Redesigning a minibinder for a bacterial DUF1878 family protein

The target was a DUF1878 family protein from bacteria: MGLEQEIKKLKYHQKLMLTMFLNDDPEKFAFYHQIINFDLDEQAEKSILNIISLFNKRLSKNDNFNFEKDYFNSIGLKVIYDYNLNPTIEEYESYLEEIGIPMNSKYLLMAINKQNESDDACQYLLEQYNKK

The starting minibinder: SKPLLTKKELKELLKDNKEKFDKIKAESKDPREALEKIIKEAGLPEKQAKLYLEILDKHKDHADELIEVMADTIFLLGFRYKALGPDSEFFNNN

Folding the sequences together gives this model.
């Protein structure tokens, strides 16, 4: 990672840290904490959340993927838009690997689920991890 | 539940951390030594500390700029770690 991107990432972490301190529940921000803890940048955060949004739409049989298509086309990530196919941990982990996040996949789901006060896609995938 | 600090308390903590940073920087022979002292003062877990040291080591020519950008996050992360406790689920590792 070049110096300019490194500084941008570190400044983004400063912003997340201040957000966590100025809000009501210090344990609520599990996902922001893990972004800093796993040294992820703002683009990684957006990509992860858009993957979860895609999975939520597929699980709820929502066929409006226009926002997700625009985003994933902009970063060159090929994903499945078929709501007749339920997400799997293998699919999730393959997307993370393609965006440069080859580990900590389970912990990211736990953190998002906690920070959003429940997330159906995160819970669905976590159940698959627990069966392994 | 309530925030770890009020807005006033956060401003005071940031001011105190700036004073600590300036003192550590003045007492250190180079930016890497300063960063090690900042990490120790903050009380970061070893894995988190290693990440910041690796970033600095990749960009040695800009180490002064990097510790300036890192310092507040490191001090605040250390404060949050102490406030939540060592057994908090936030510190469950990979």
């Amino acid at each position: 990672m070049g110096l300019e991107q490194e500084i941008k990432k570190l400044k983004y972490h400063q912003k997340l840290m201040l957000t966590m301190f100025l809000n009501d529940d210090p344990e609520k921000f599990a996902f922001y904490h893990q972004i800093i803890n796993f040294d992820l940048d703002e683009q990684a955060e957006k990509s992860i959340l858009n993957i979860i949004s895609l999975f939520n739409k597929r699980l709820s049989k929502n066929d409006n993927f226009n926002f997700e298509k625009d985003y994933f086309n902009s970063i060159g990530l090929k994903v499945i838009y078929d709501y007749n196919l339920n997400p799997t941990i293998e699919e999730y982990e393959s997307y993370l690997e393609e965006i440069g996040i080859p580990m900590n996949s389970k912990y990211l789901l736990m953190a998002i689920n906690k920070q959003n006060e429940s997330d159906d896609a995160c819970q669905y995938l976590l159940e698959q991890y627990n069966k392994k | 539940s309530k925030p770890l600090l009020t807005k006033k308390e956060l401003k005071e903590l940031l001011k105190d951390n700036k004073e600590k940073f300036d003192k550590i920087k003045a007492e250190s022979k180079d930016p890497r030594e300063a960063l090690e002292k900042i990490i120790k003062e903050a009380g970061l877990p070893e894995k988190q500390a290693k990440l910041y040291l690796e970033i600095l080591d990749k960009h040695k020519d800009h180490a002064d700029e990097l510790i300036e950008v890192m310092a507040d996050t490191i001090f605040l992360l250390g404060f949050r770690y102490k406030a939540l406790g060592p057994d908090s689920e936030f510190f469950n590792n990979n």

All structures and substitution effects described here were predicted by computation, not measured.

(1) Introduced into the binder, leucine 76 to valine severely compromised predicted affinity. Leu76, in the fourth helix, had rested against the target's Met17 and Phe21. Valine is shorter and less suited to a helix, so it may have served that greasy patch poorly. The mutant could not be placed reliably on the target, however, leaving its contacts unknown. The starting design remained the reference.

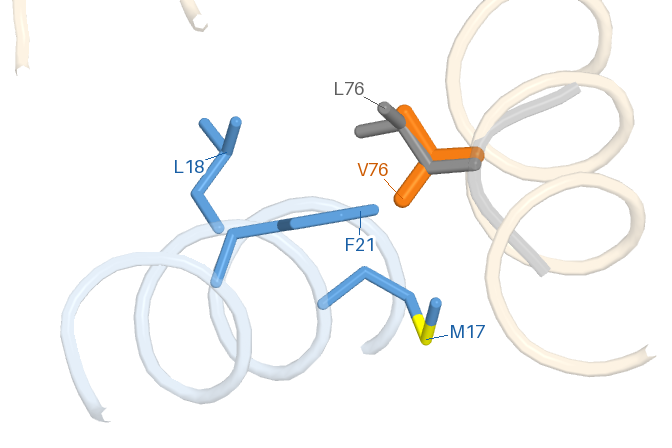
Leucine 76 to valine, with the old side chain gray, the new one orange, and target Met17, Leu18 and Phe21 blue. Here and below, any dashes link polar atoms that lie close in one sampled model; the discussion ignores those that don't recur across predictions.

(2) The computed guess was that valine 69 to alanine left binding about unchanged. Either residue at this fourth-helix position touched target Leu10 and made a backbone hydrogen bond to target Gln14, which suggested that a small side chain was enough. Valine stayed.

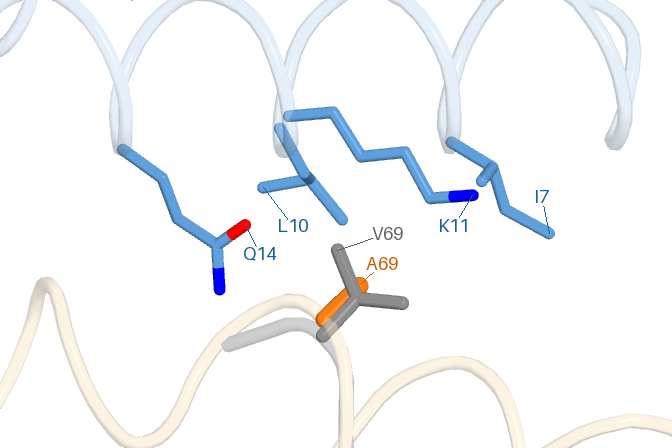
Valine 69 to alanine, beside target Ile7, Leu10, Lys11 and Gln14.

(3) Given threonine 73 to glutamate and leucine 77 to phenylalanine, the mutant was expected to surpass the reference in binding. In the fourth helix, Thr73 had only grazed the target, whereas the longer Glu73 lay against target Leu10 and His13 and hydrogen-bonded to the histidine. One turn along, position 77 exchanged target Met17 for Ile36, a suitable nonpolar partner for a ring. Either substitution could have supplied the gain, and both entered the new reference.

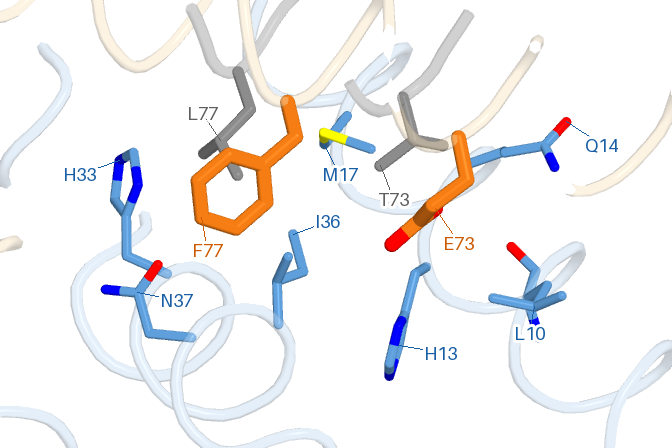
Threonine 73 to glutamate and leucine 77 to phenylalanine, with target residues including Leu10, His13, Met17 and Ile36.

(4) Aspartate 72 to threonine was tried with arginine 80 to leucine, and modelled binding held roughly steady. Both lay in the fourth helix. Arg80 had touched the target's Met17, Phe21, His33 and Ile36 and hydrogen-bonded to its His33 and Asn37; leucine kept only Phe21. Meanwhile, Thr72 settled against target Gln14, and binder His59 gained a hydrogen bond to target Glu6. Gains may have offset losses. Neither substitution was kept.

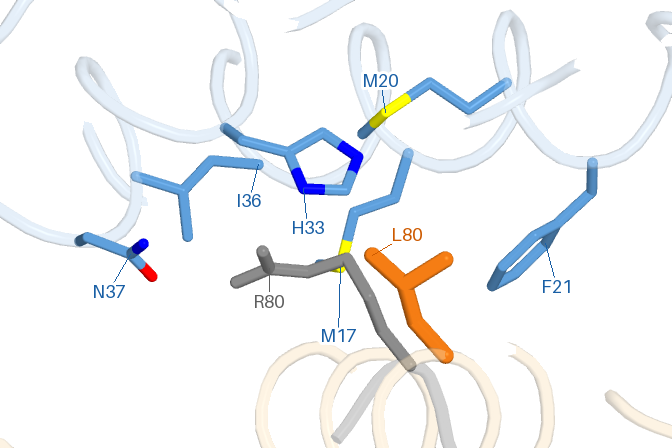
Arginine 80 to leucine, among target Met17, Met20, Phe21, His33, Ile36 and Asn37.

(5) The mutant combining leucine 4 to glutamate and phenylalanine 91 to asparagine was predicted to bind far less strongly. In the binder's opening loop, Leu4 had held target Phe21 through packing and a backbone hydrogen bond. Glu4 instead sat by target Asp24, bringing like charges together. In the binder's tail, position 91 traded contact with target Asn37 for a hydrogen bond to target His33. Repulsion and lost nonpolar surface were both plausible costs, and the pair was discarded.

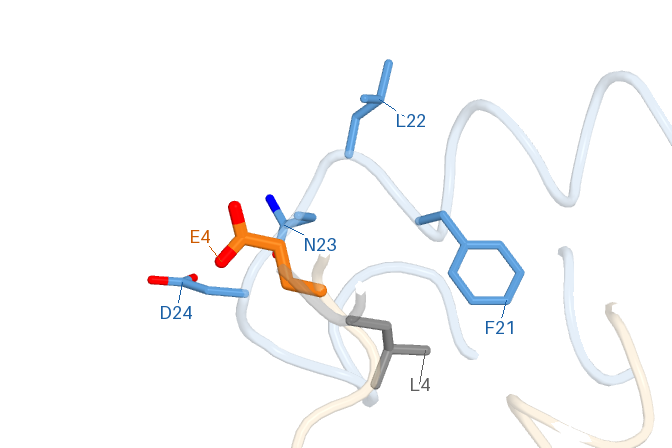
Leucine 4 to glutamate, near target Phe21, Leu22, Asn23 and Asp24.

(6) Once proline 3 to asparagine was in the sequence, computed affinity was much lower. Pro3 had nestled against target Leu22 and Asn23, which asparagine hardly reached. Proline restricts the backbone, so it may also have held the opening loop in a useful shape. It was retained.

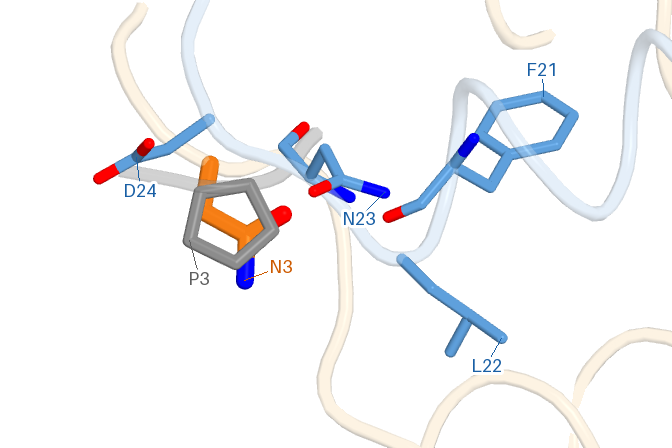
Proline 3 to asparagine, alongside target Phe21, Leu22, Asn23 and Asp24.

(7) Introduced into the reference, glutamate 73 to glutamine compromised predicted affinity. Gln73 hydrogen-bonded to the backbone of target Leu10 and engaged target Gln14, but gave up target His13. Nearby, binder Val69 lost its backbone hydrogen bond to target Gln14. Since the two side chains are nearly the same size, the carboxylate's pairing with histidine probably mattered. Glutamate stayed.

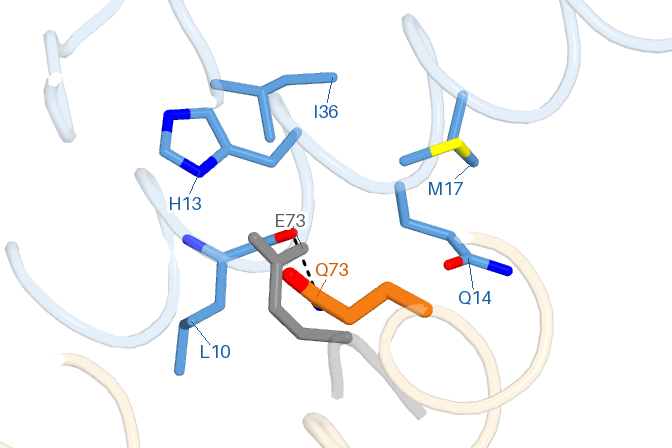
Glutamate 73 to glutamine, with target Leu10, His13, Gln14, Met17 and Ile36.

(8) The prediction was that leucine 5 to tryptophan greatly weakened binding. Tryptophan still touched target Phe21, but the backbone hydrogen bond that Leu5 had made to it disappeared, as did some fourth-helix contacts with target Leu10 and Gln14. The bulky ring may have displaced the opening loop and shifted the binder. Leucine was kept.

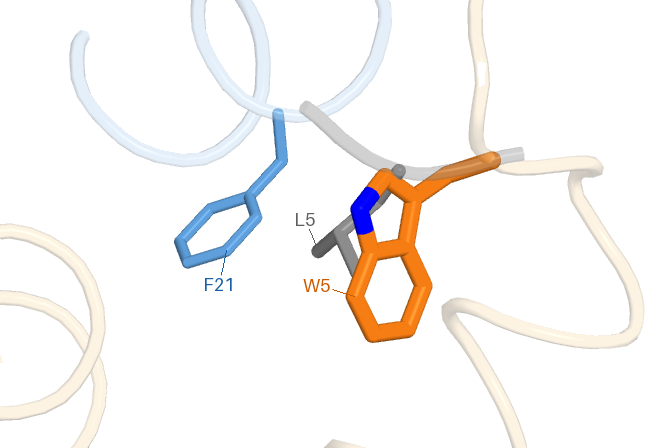
Leucine 5 to tryptophan at target Phe21, with the old binder overlaid on the new pose.

(9) Given aspartate 72 to tyrosine, the mutant was expected to bind better than the reference. The local contacts did not explain this, because both residues merely brushed target Gln14. Elsewhere, binder His59 gained a hydrogen bond to target Glu6, while binder Leu66 lost touch with target Ile7. The benefit may have been indirect. Tyr72 was carried forward.

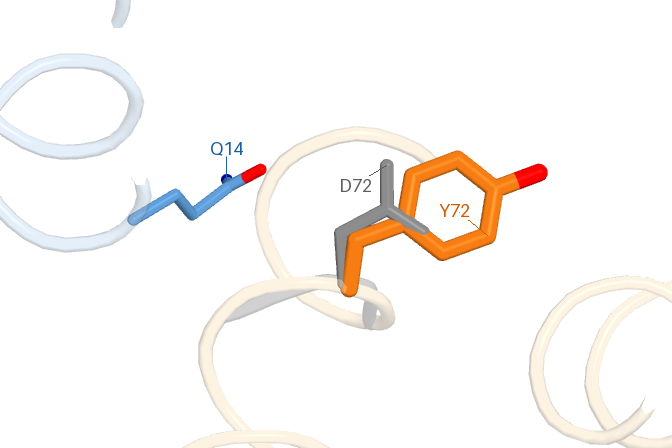
Aspartate 72 to tyrosine, next to target Gln14.

(10) Leucine 76 to isoleucine was tried with phenylalanine 90 to leucine, and modelled binding dropped sharply. Leu76 had by now spanned target Gln14, Met17, Leu18 and Phe21, but isoleucine reached only Met17 and Phe21. In the tail, Leu90 preserved the ring's contacts with target Glu27, Ala30 and His33. As with valine earlier, branching close to the backbone may have fitted poorly at 76, though the smaller residue at 90 could also have contributed. Neither was adopted.

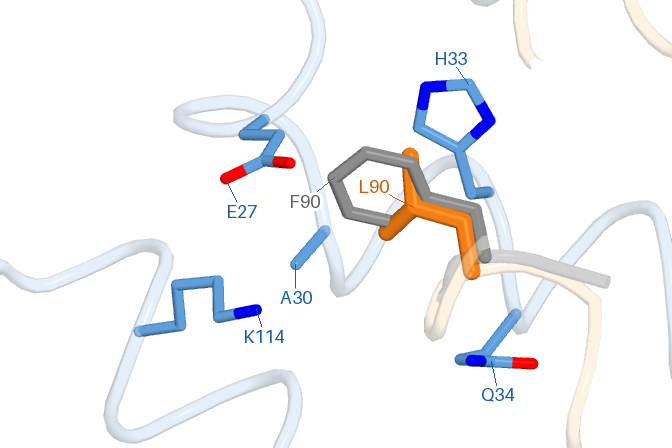
Phenylalanine 90 to leucine, among target Glu27, Ala30, His33, Gln34 and Lys114.

(11) The leucine 84 to phenylalanine mutant was predicted to bind more strongly. Leu84, late in the fourth helix, had scarcely met target His33. Phenylalanine reached the target's Met20, Pro26, Glu27 and His33, and binder Arg80 also gained contact with that methionine. The broad ring appeared to fill space that leucine had left open, and this mutant became the reference.

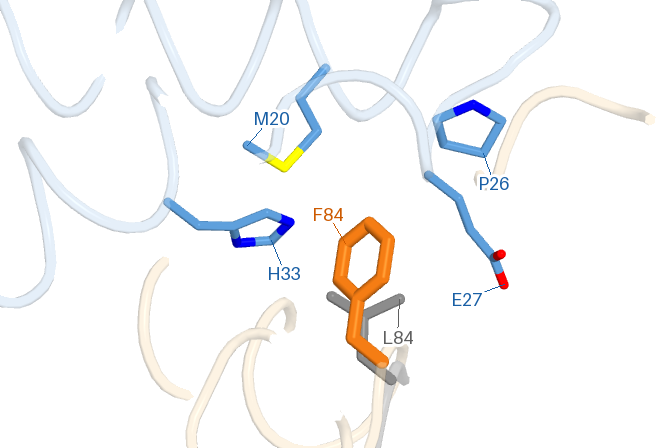
Leucine 84 to phenylalanine, with target Met20, Pro26, Glu27 and His33.

(12) Once phenylalanine 84 to serine was in place, computed affinity was far lower. The small, polar serine made no lasting contact with the target, and binder Pro3, Leu4 and Arg80 lost their contacts with target Asp24, Pro26 and Met20, respectively. This supported the idea that the site needed nonpolar bulk. Phe84 stayed.

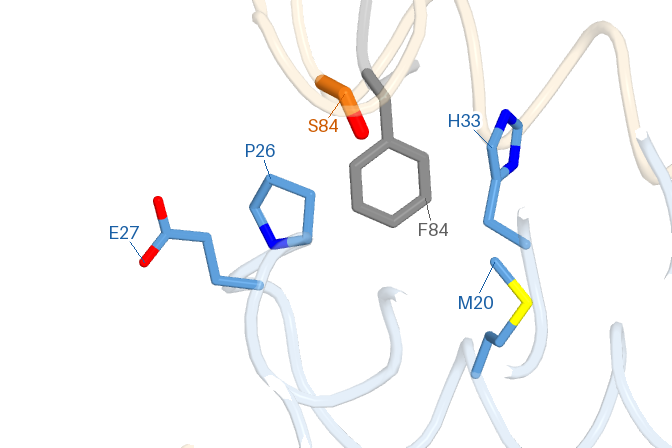
Phenylalanine 84 to serine, with target Met20, Pro26, Glu27 and His33.

(13) Introduced at the binder's last position, asparagine 94 to histidine roughly conserved predicted affinity. Asn94 had no stable partner, while histidine leaned on target Asn37. A contact at a presumably mobile chain end may have been worth little, and the reference was unchanged.

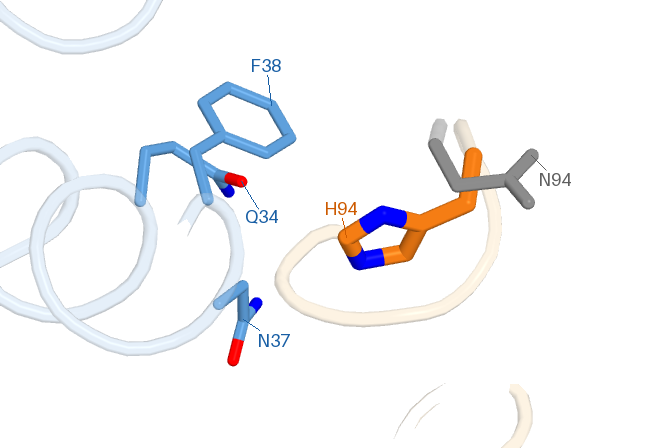
Asparagine 94 to histidine, near target Gln34, Asn37 and Phe38.

(14) The computed guess was that serine 1 to lysine left binding much as it was. Serine had only skimmed target Asp24 and Asp25, whereas lysine formed a salt bridge with the latter. Water competes well for exposed charges, which could explain the lack of benefit. Serine remained.

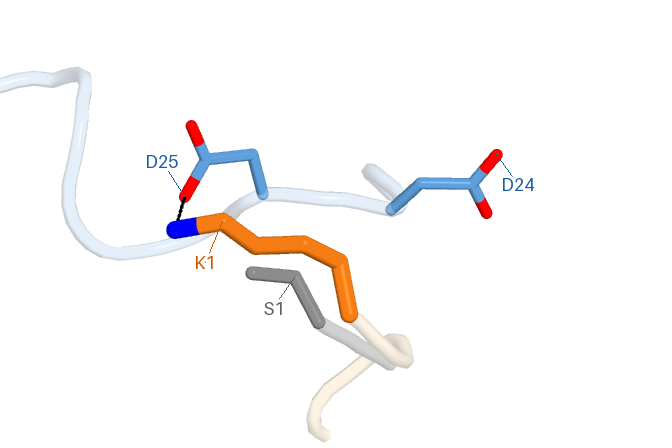
Serine 1 to lysine, beside target Asp24 and Asp25.

(15) Given arginine 80 to leucine alone, the mutant was expected to fall short of the reference in binding. Leucine still touched target Met17, Phe21 and His33, but lost target Met20 and Ile36 and the hydrogen bonds to target His33 and Asn37. Binder Phe84, Phe90 and Phe91 also lost contacts. Arginine's reach and polar tip probably both helped. In mutant 4, Thr72 may have masked the cost, or arginine may have mattered less before Phe84 arrived. Arg80 was kept.

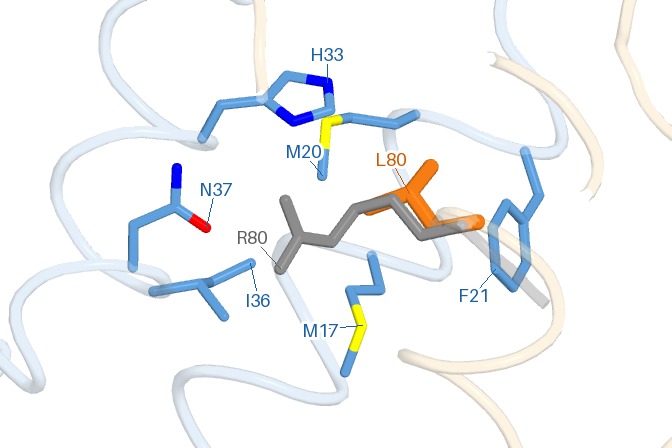
Arginine 80 to leucine, surrounded by target Met17, Met20, Phe21, His33, Ile36 and Asn37.

(16) Threonine 6 to tyrosine was tried with phenylalanine 77 to histidine, and modelled binding fell steeply. Thr6 had lightly brushed target Leu22, and tyrosine found no consistent partner. Earlier in that loop, Lys2 lost its backbone hydrogen bond to target Asp24, and Pro3 left target Leu22 and Asn23. The more polar His77 touched target Met17 in place of Ile36. Either the disturbed loop or the lost nonpolar contact could have been responsible, and both substitutions were dropped.

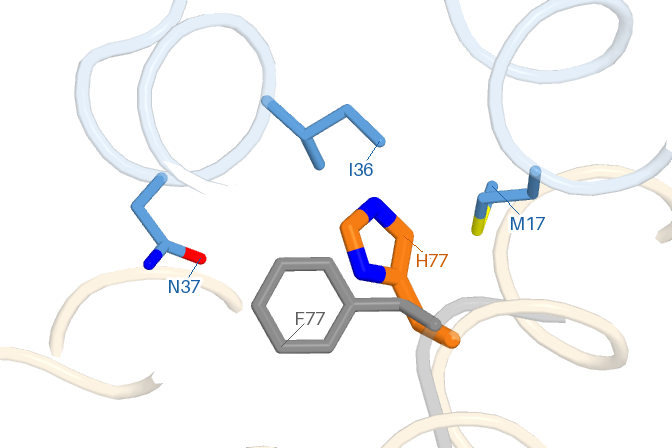
Phenylalanine 77 to histidine, near target Met17, Ile36 and Asn37.

The best design was mutant 11, which carried aspartate 72 to tyrosine, threonine 73 to glutamate, leucine 77 to phenylalanine and leucine 84 to phenylalanine. It had a confidently modelled interface and was predicted to bind far better than the start.

Its sequence: SKPLLTKKELKELLKDNKEKFDKIKAESKDPREALEKIIKEAGLPEKQAKLYLEILDKHKDHADELIEVMAYEIFLFGFRYKAFGPDSEFFNNN

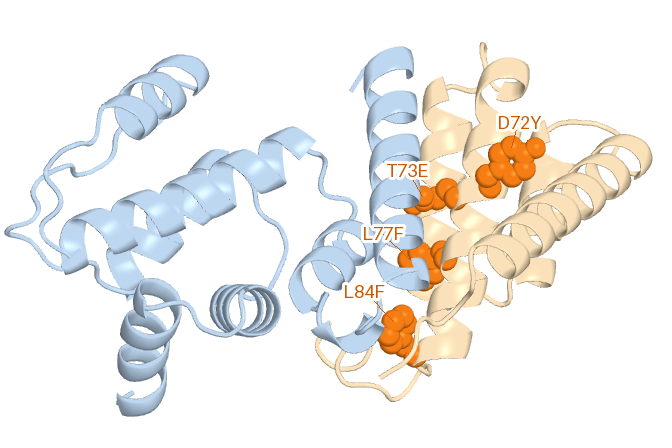
The final complex, with the target pale blue, the binder pale orange and the side chains that differ from the start shown as orange spheres.

The predictions favored a binder whose fourth helix combined nonpolar packing with well-placed hydrogen bonds. That meant leucine at 76 against target Met17 and Leu18, and phenylalanine at 84 against target Met20, Pro26 and His33. It also meant glutamate at 73 for target His13, and arginine at 80 for target His33 and Asn37. Tyrosine was preferred to aspartate at 72 for unclear reasons, while 69 tolerated alanine. Phenylalanines at 77, 90 and 91 lined the target from Glu27 to Asn37, although none was tested alone.

The predictions also favored an opening loop of Pro3, Leu4 and Leu5, with the loop's backbone hydrogen-bonded to target Phe21 and Asp24. They argued against asparagine at 3, tryptophan at 5, glutamine at 73, valine at 76, leucine at 80 and serine at 84. Paired substitutions cast less certain doubt on isoleucine at 76, histidine at 77 and a negative charge near target Asp24. Extra contacts at the very ends of the binder brought no clear predicted gain.